Scientist: The target is a DUF3592 domain-containing protein from Chitinophaga: MKRIIFSLIAAAVFTYFGWQLTDKGLSSPSDESLAKYEQLCKHSVKTIGFLDSTYTETMIKVIKGSSGTKMNKFTFTFMVDGETQTGSYTTSGMPKNPTVDVWYDPAHPDSYMTNDPCKQYEYSKGKKHPGWYAFVGVPMLLLGAGSLYGMLKRGLKELMSGGKK

The starting minibinder is: SKEMYEFLADILKKYPPGSPEFIQAEAEVKYLIKLLGKNNPQYQDEYQEMLDILLKEGVIEIKDLKTKPIN

Predicted starting complex, target first:
Amino acid sequence: MKRIIFSLIAAAVFTYFGWQLTDKGLSSPSDESLAKYEQLCKHSVKTIGFLDSTYTETMIKVIKGSSGTKMNKFTFTFMVDGETQTGSYTTSGMPKNPTVDVWYDPAHPDSYMTNDPCKQYEYSKGKKHPGWYAFVGVPMLLLGAGSLYGMLKRGLKELMSGGKK
Amino acid sequence: SKEMYEFLADILKKYPPGSPEFIQAEAEVKYLIKLLGKNNPQYQDEYQEMLDILLKEGVIEIKDLKTKPIN
């Protein structure tokens, strides 16, 4: 009884901290991304991009893996000093509007974002964590959840066995 | 982030398809694609960084399937 209770607590702790480390690691921006957000926050011009009327389904697959994941690639255009610029983004969903807000660097129009760079910089700066958080978090999450599943199976087996008498 | 994507790529290169390590690493990459590829603008740059690293490491492929109208 006490050993089973301690094992459940340990598995739950691994699952919880595994989830926390995975989330923090995945949410942590790279130094390159933070630099881009800061640069665009300080130097960008906001404009409106117009979505193309069509989109491309893409398949992203691990080589020699099983099945792939479908994603939608959307393209749009925006104007920089009378010149047409093209941008894209990829997501699982569909756009809600025929336009997208674009923040671009006039000196380098190939550097752009589709969300407010200042808000993204403030949000992302607060989420900076070492990249190894997810590296540790993911195995901990799987071990914790796997241990919980195994303990539940054994508990169910004991309950069914107790009915034989 | 960048260190985790490189680690997952190393596992996918080191272990054969069907091994427990490969299956786990593949599952994590699929999970990350779905999580970071949500219709959530705060992840778009991280999503592209992940794809760029995994493509550079030669462990994923991206294929264009069909062009469809937005409705």
């Amino acid at each position: 009884m006490k050993r089973i209770i301690f094992s459940l607590i340990a598995a739950a702790v691994f699952t919880y901290f595994g989830w926390q480390l995975t989330d923090k690691g995945l949410s942590s921006p790279s130094d390159e991304s933070l630099a881009k957000y800061e640069q665009l926050c300080k130097h960008s011009v906001k404009t409106i991009g117009f979505l193309d009327s069509t989109y491309t389904e893409t398949m992203i697959k691990v080589i020699k893996g099983s099945s792939g994941t479908k994603m939608n690639k959307f393209t749009f255009t925006f104007m920089v000093d009378g010149e047409t610029q093209t941008g894209s983004y990829t997501t699982s969903g569909m756009p809600k509007n025929p336009t997208v807000d674009v923040w671009y660097d006039p000196a380098h129009p190939d550097s752009y974002m589709t969300n407010d760079p200042c808000k993204q910089y403030e949000y992302s700066k607060g989420k900076k964590h070492p990249g190894w958080y997810a590296f540790v978090g993911v195995p901990m999450l799987l071990l914790g959840a796997g241990s919980l599943y195994g303990m539940l199976k054994r508990g169910l087996k004991e309950l069914m066995s107790g009915g034989k008498k | 982030s960048k260190e985790m994507y490189e680690f997952l790529a190393d596992i996918l290169k080191k272990y054969p398809p069907g091994s427990p390590e490969f299956i786990q690493a593949e599952a994590e990459v699929k999970y990350l694609i779905k999580l970071l590829g949500k219709n959530n603008p705060q992840y778009q740059d991280e999503y592209q960084e992940m794809l760029d690293i995994l493509l550079k490491e030669g462990v994923i492929e991206i294929k264009d399937l069909k062009t469809k109208p937005i409705n």

Colleague: All structures and binding effects here are computed, not measured in a laboratory.

Scientist: What happens when the binder's glutamate 3 goes to asparagine and phenylalanine 22 to tyrosine?

Colleague: Predicted affinity is essentially unchanged, so the starting design remains the parent. In the first helix, Glu3 only grazes target Gly131, and Asn3 finds no stable partner. In the second, Tyr22 still rests against target Lys64, but hydrogen-bonds to the Gly65 backbone where phenylalanine packed.

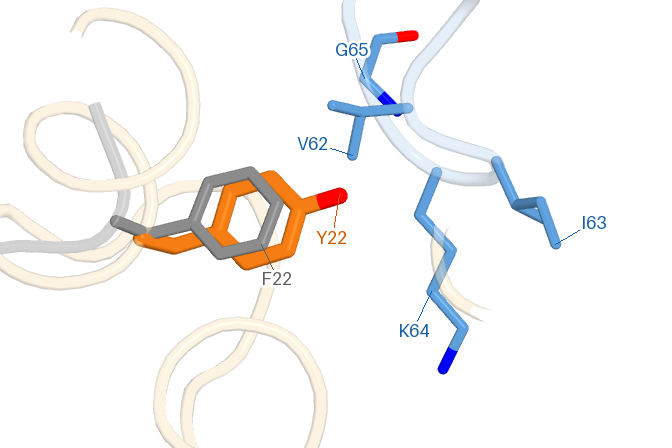
Phenylalanine 22 to tyrosine near target Lys64 and Gly65, with the old side chain gray, the new one orange and target residues blue. In every panel, a dashed line is a polar contact in that particular model; the description keeps to bonds found in a majority of the models.

Scientist: And glutamate 28 to glutamine with lysine 68 to proline?

Colleague: Computed binding goes down. Gln28, in the second helix, loses glutamate's contact with target Val138. In the binder's strand, Lys68 pairs with the backbone of target Tyr55 and forms a salt bridge with Glu57; Pro68 does neither. Proline lacks an amide hydrogen, so disrupted strand pairing is a plausible cause, though the mutations aren't separated.

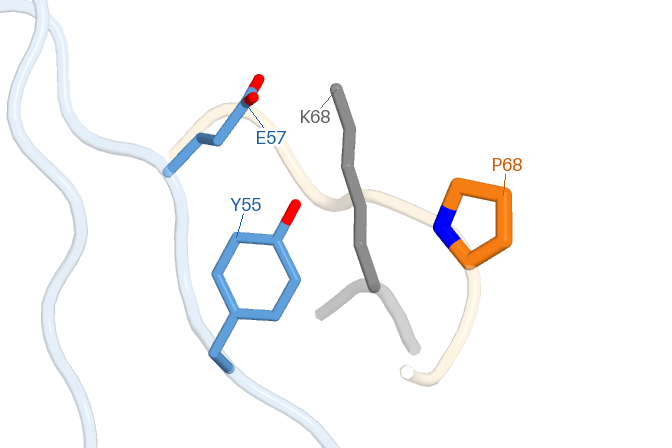
Lysine 68 to proline beside target Tyr55 and Glu57.

Scientist: What about glutamate 28 to isoleucine and leucine 32 to tyrosine?

Colleague: The pair is predicted to strengthen binding, and this design becomes the parent. Position 28 shifts from target Val138 to Leu141. A turn along the helix, Tyr32 keeps leucine's contact with target Leu26, adds packing against Trp19 and hydrogen-bonds to Asp23. Both plausibly suit these largely hydrophobic target helices, but neither can take sole credit.

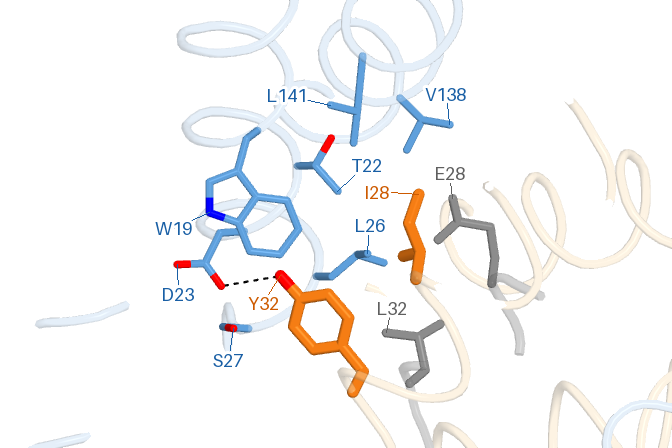
Leucine 32 to tyrosine and glutamate 28 to isoleucine, with target Trp19, Asp23, Leu26, Val138 and Leu141.

Scientist: Next, glutamate 46 to aspartate, in the third helix?

Colleague: Computed binding holds steady. Glu46 hydrogen-bonds to target Tyr37, which the shorter aspartate only brushes, so that bond seems dispensable.

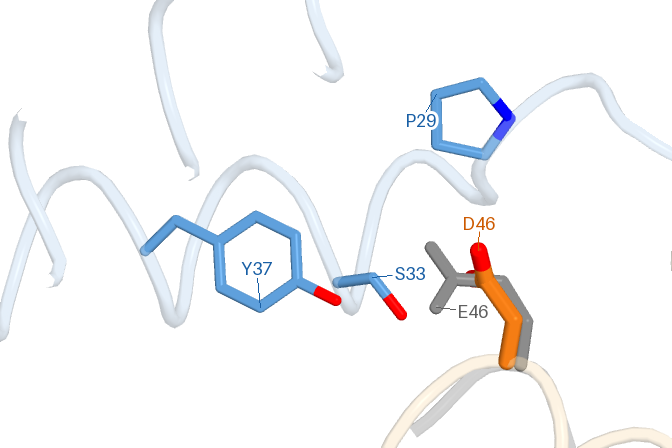
Glutamate 46 to aspartate near target Pro29, Ser33 and Tyr37.

Scientist: How does asparagine 40 to leucine fare?

Colleague: It is computed to be unfavorable. Asn40, in the loop before the third helix, hydrogen-bonds to the backbone of target Thr90. Leucine lies against Tyr89, Thr90 and Thr91 but cannot make that bond, and binder Tyr32 loses contact with target Trp19. The loop may need a polar side chain here.

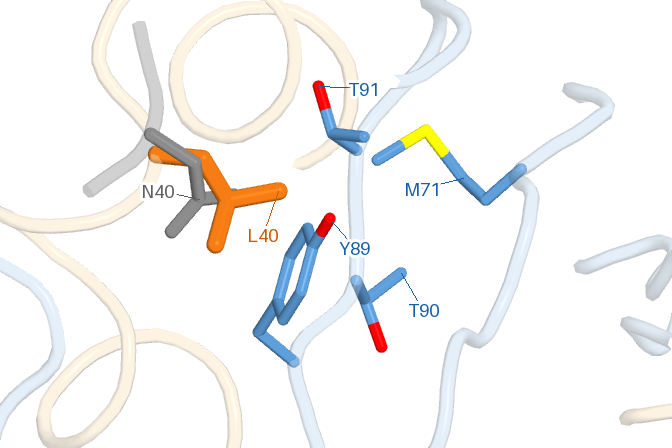
Asparagine 40 to leucine beside target Tyr89, Thr90 and Thr91.

Scientist: Suppose proline 41 goes to tyrosine and aspartate 64 to alanine?

Colleague: By the model, it is about as likely to bind. Pro41, early in the third helix, packs against target Asn115, and Asp64, in the strand, against target Thr56. Both replacements make only glancing contact, suggesting that neither interaction is essential.

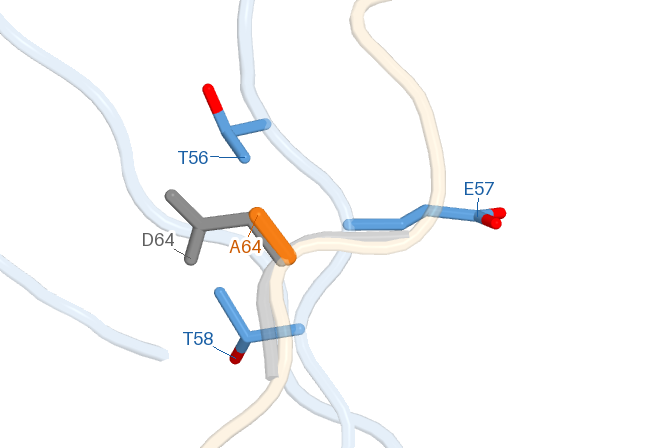
Aspartate 64 to alanine near target Thr56, Glu57 and Thr58.

Scientist: And aspartate 64 to glutamine alone?

Colleague: Predicted affinity stays level. Glutamine sits against target Thr56 as aspartate does, so the charge appears unnecessary.

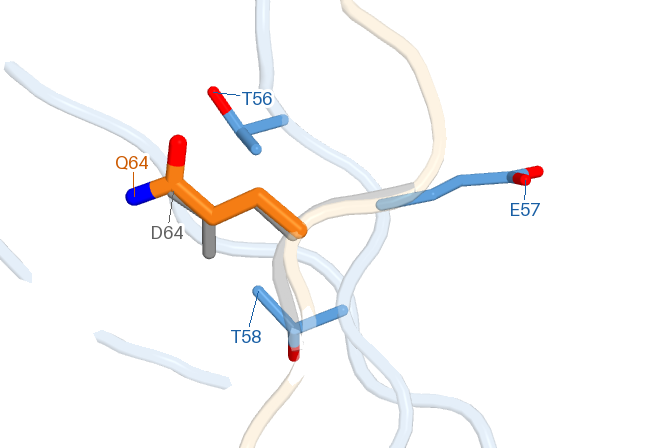
Aspartate 64 to glutamine near target Thr56, Glu57 and Thr58.

Scientist: What does glutamine 42 to leucine do?

Colleague: Predicted affinity increases, giving a new parent. This third-helix position keeps its backbone hydrogen bond to target Gln120 and its packing against Tyr123, while leucine adds packing against Gln120. A nonpolar side chain probably fits better beside the aromatic ring. Farther away, binder Ser1 gains hydrogen bonds to target Gly25 and Ser28.

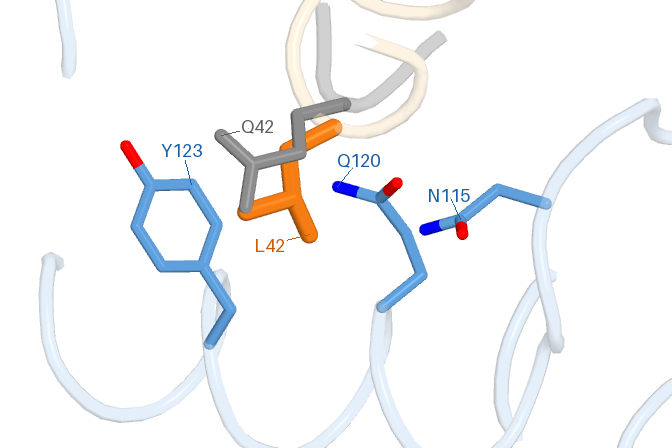
Glutamine 42 to leucine with target Asn115, Gln120 and Tyr123.

Scientist: How about tyrosine 5 to valine, in the first helix?

Colleague: The mutation is computed to be neutral. Tyr5 leans on target Leu26, which valine scarcely reaches. Binder Met50 now packs against Leu26, perhaps compensating.

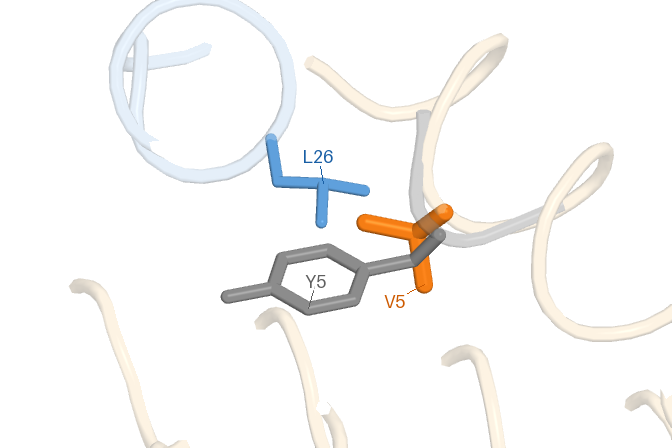
Tyrosine 5 to valine beside target Leu26.

Scientist: And glutamate 61 to aspartate, in the strand?

Colleague: Computed binding hardly moves. Both residues pair with the backbone of target Lys61 and touch Ile63, so the shorter side chain apparently suffices.

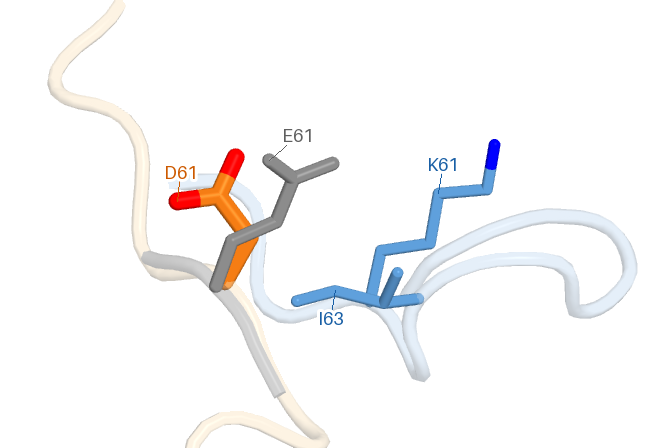
Glutamate 61 to aspartate with target Lys61 and Ile63.

Scientist: What comes of glutamate 21 to serine with lysine 68 to arginine?

Colleague: There is no real change in predicted affinity. Ser21, in the second helix, gives up most of glutamate's contact with target Leu142. Arg68 preserves both the backbone pairing with target Tyr55 and the salt bridge to Glu57.

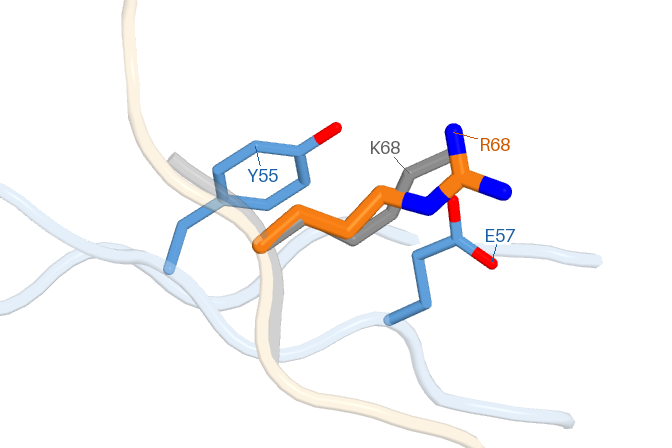
Lysine 68 to arginine beside target Tyr55 and Glu57.

Scientist: And aspartate 45 to tryptophan?

Colleague: That is predicted to weaken binding. From the third helix, Asp45 forms a salt bridge with target Lys36 and hydrogen-bonds to Tyr37. Tryptophan settles against Tyr112, Met113 and Thr114 instead. The new packing apparently cannot replace a well-matched charge.

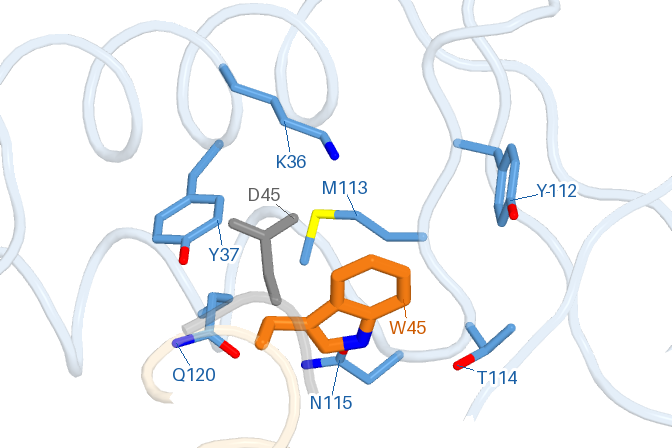
Aspartate 45 to tryptophan among target Lys36, Tyr37, Tyr112, Met113 and Thr114.

Scientist: What does the trial of proline 41 to isoleucine show?

Colleague: Predicted affinity decreases. Isoleucine still packs against target Asn115 and adds a backbone hydrogen bond to it, while binder Ser1 and Met4 lose contacts with target Gly25. The local contacts don't explain the drop, and since tyrosine was tolerated earlier, proline itself doesn't seem required.

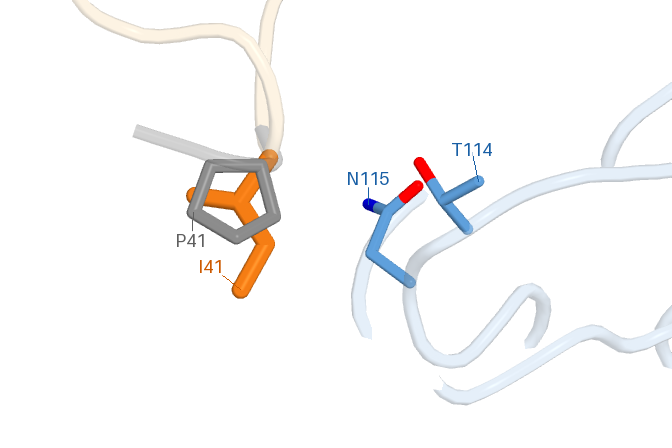
Proline 41 to isoleucine near target Thr114 and Asn115.

Scientist: Then glycine 37 to tyrosine with proline 41 to leucine?

Colleague: Computed binding goes down sharply. Gly37, ending the second helix, makes backbone hydrogen bonds to target Thr91 and Ser92; tyrosine loses them and packs against Met71. Leu41 trades packing for a backbone hydrogen bond to target Asn115, and binder Ser1 loses its backbone pairing. A large ring may crowd glycine's close approach, but either mutation could contribute.

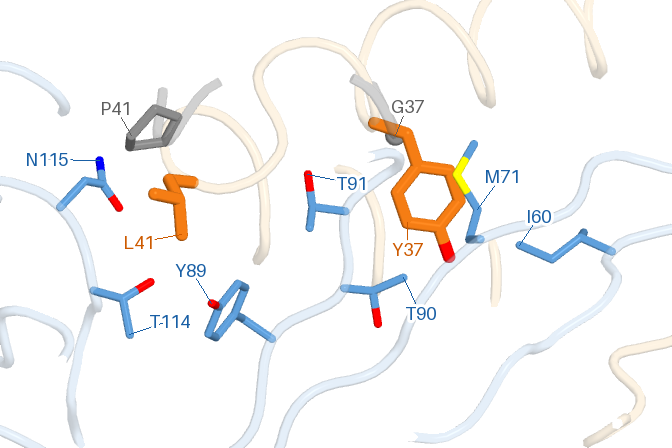
Glycine 37 to tyrosine and proline 41 to leucine, with target Met71, Thr91 and Asn115.

Scientist: How do tyrosine 31 to isoleucine and asparagine 39 to threonine compare with the parent?

Colleague: That design is far less likely to bind, by the model. In the second helix, Tyr31 packs against target Trp19, which isoleucine hardly reaches. In the loop, Thr39 retains the backbone hydrogen bond to target Thr91 and adds contact with Gly93. Binder Ser1 loses bonds to target Gly25 and Ser28. Lost aromatic packing may matter, but the trial doesn't isolate it.

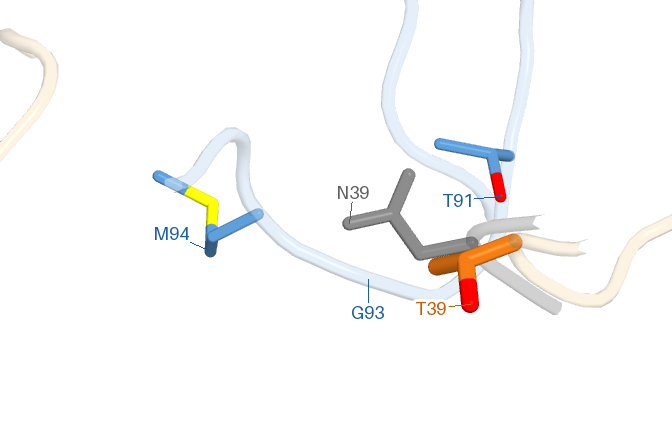
Asparagine 39 to threonine near target Thr91, Gly93 and Met94.

Scientist: What about tyrosine 43 to glutamate, in the third helix?

Colleague: Predicted affinity is much the same. Tyrosine only skims target Tyr123, whereas glutamate hydrogen-bonds to it and forms a salt bridge with Lys127. However, binder Gly37 loses its bonds to target Thr91 and Ser92, with binder Leu36 taking up Ser92. Gains and losses may cancel.

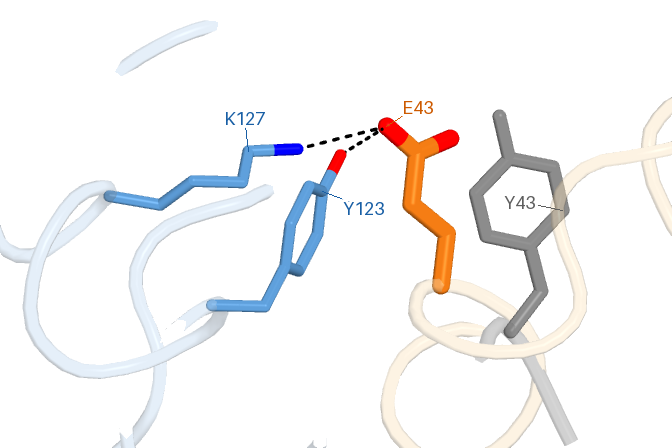
Tyrosine 43 to glutamate with target Tyr123 and Lys127.

Scientist: And glutamate 3 to tryptophan with glutamate 61 to isoleucine?

Colleague: Together they are computed to be strongly unfavorable. Trp3 packs against target Ala134 and Phe135, where glutamate hardly made contact, but binder Met4 loses target Gly25 and Gly131. Ile61 keeps glutamate's contacts with target Lys61 and Ile63. Tryptophan may displace the first helix, or removing the negative charges may be costly; the cause is unresolved.

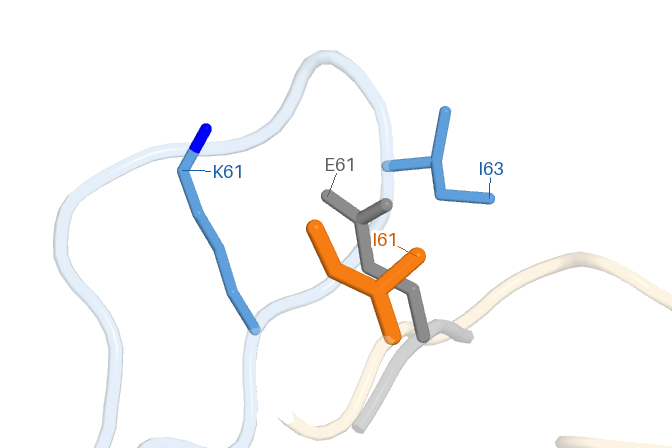
Glutamate 61 to isoleucine beside target Lys61 and Ile63.

Scientist: What does lysine 68 to arginine do by itself?

Colleague: Computed binding stays where it was. Arginine maintains the pairing with target Tyr55 and the salt bridge to Glu57, so either positive residue seems to serve.

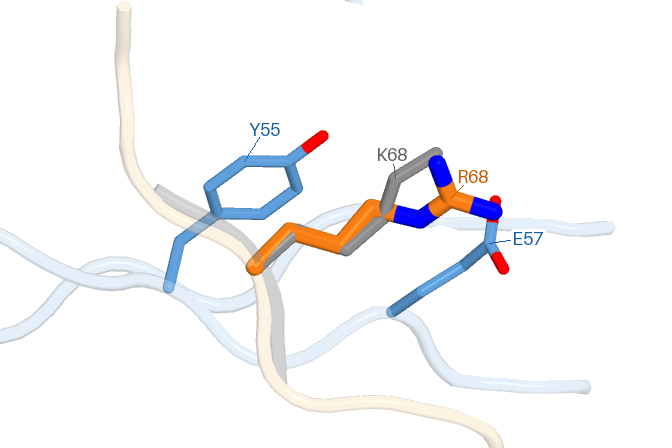
Lysine 68 to arginine alone, with target Tyr55 and Glu57.

Scientist: Which design comes out best overall?

Colleague: The one carrying glutamate 28 to isoleucine, leucine 32 to tyrosine and glutamine 42 to leucine. Its predicted binding is far stronger than the starting design's, and its modelled interface is confident.

Its sequence is: SKEMYEFLADILKKYPPGSPEFIQAEAIVKYYIKLLGKNNPLYQDEYQEMLDILLKEGVIEIKDLKTKPIN

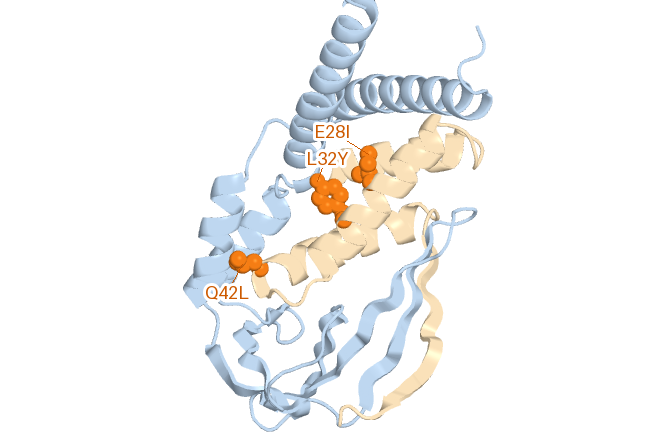
The final complex, with the target pale blue, the binder pale orange and side chains that differ from the start as orange spheres.

Scientist: So what does this target want from a binder?

Colleague: The predictions favor a binder strand paired along target Ser53 to Ile63, with lysine or arginine at binder position 68 facing target Glu57. They favor aromatic Tyr31 and Tyr32 against target Trp19, with Tyr32 also reaching Leu26 and Asp23. Nonpolar Ile28 comes with that gain, though it has no steady contact in the final complex. The third helix does best with leucine at 42 against target Tyr123 and aspartate at 45 opposite target Lys36, preceded by small Gly37 and polar Asn40 near target Thr90 to Ser92.

They disfavor leucine at binder position 40, isoleucine at 41 and tryptophan at 45. Proline at 68, bulk at 3 or 37, isoleucine at 31 or 61, threonine at 39 and leucine at 41 are suspect, though seen only in pairs. Binder positions 5, 43, 46 and 64 tolerate the changes tried, and extra contacts alone don't reliably raise predicted affinity.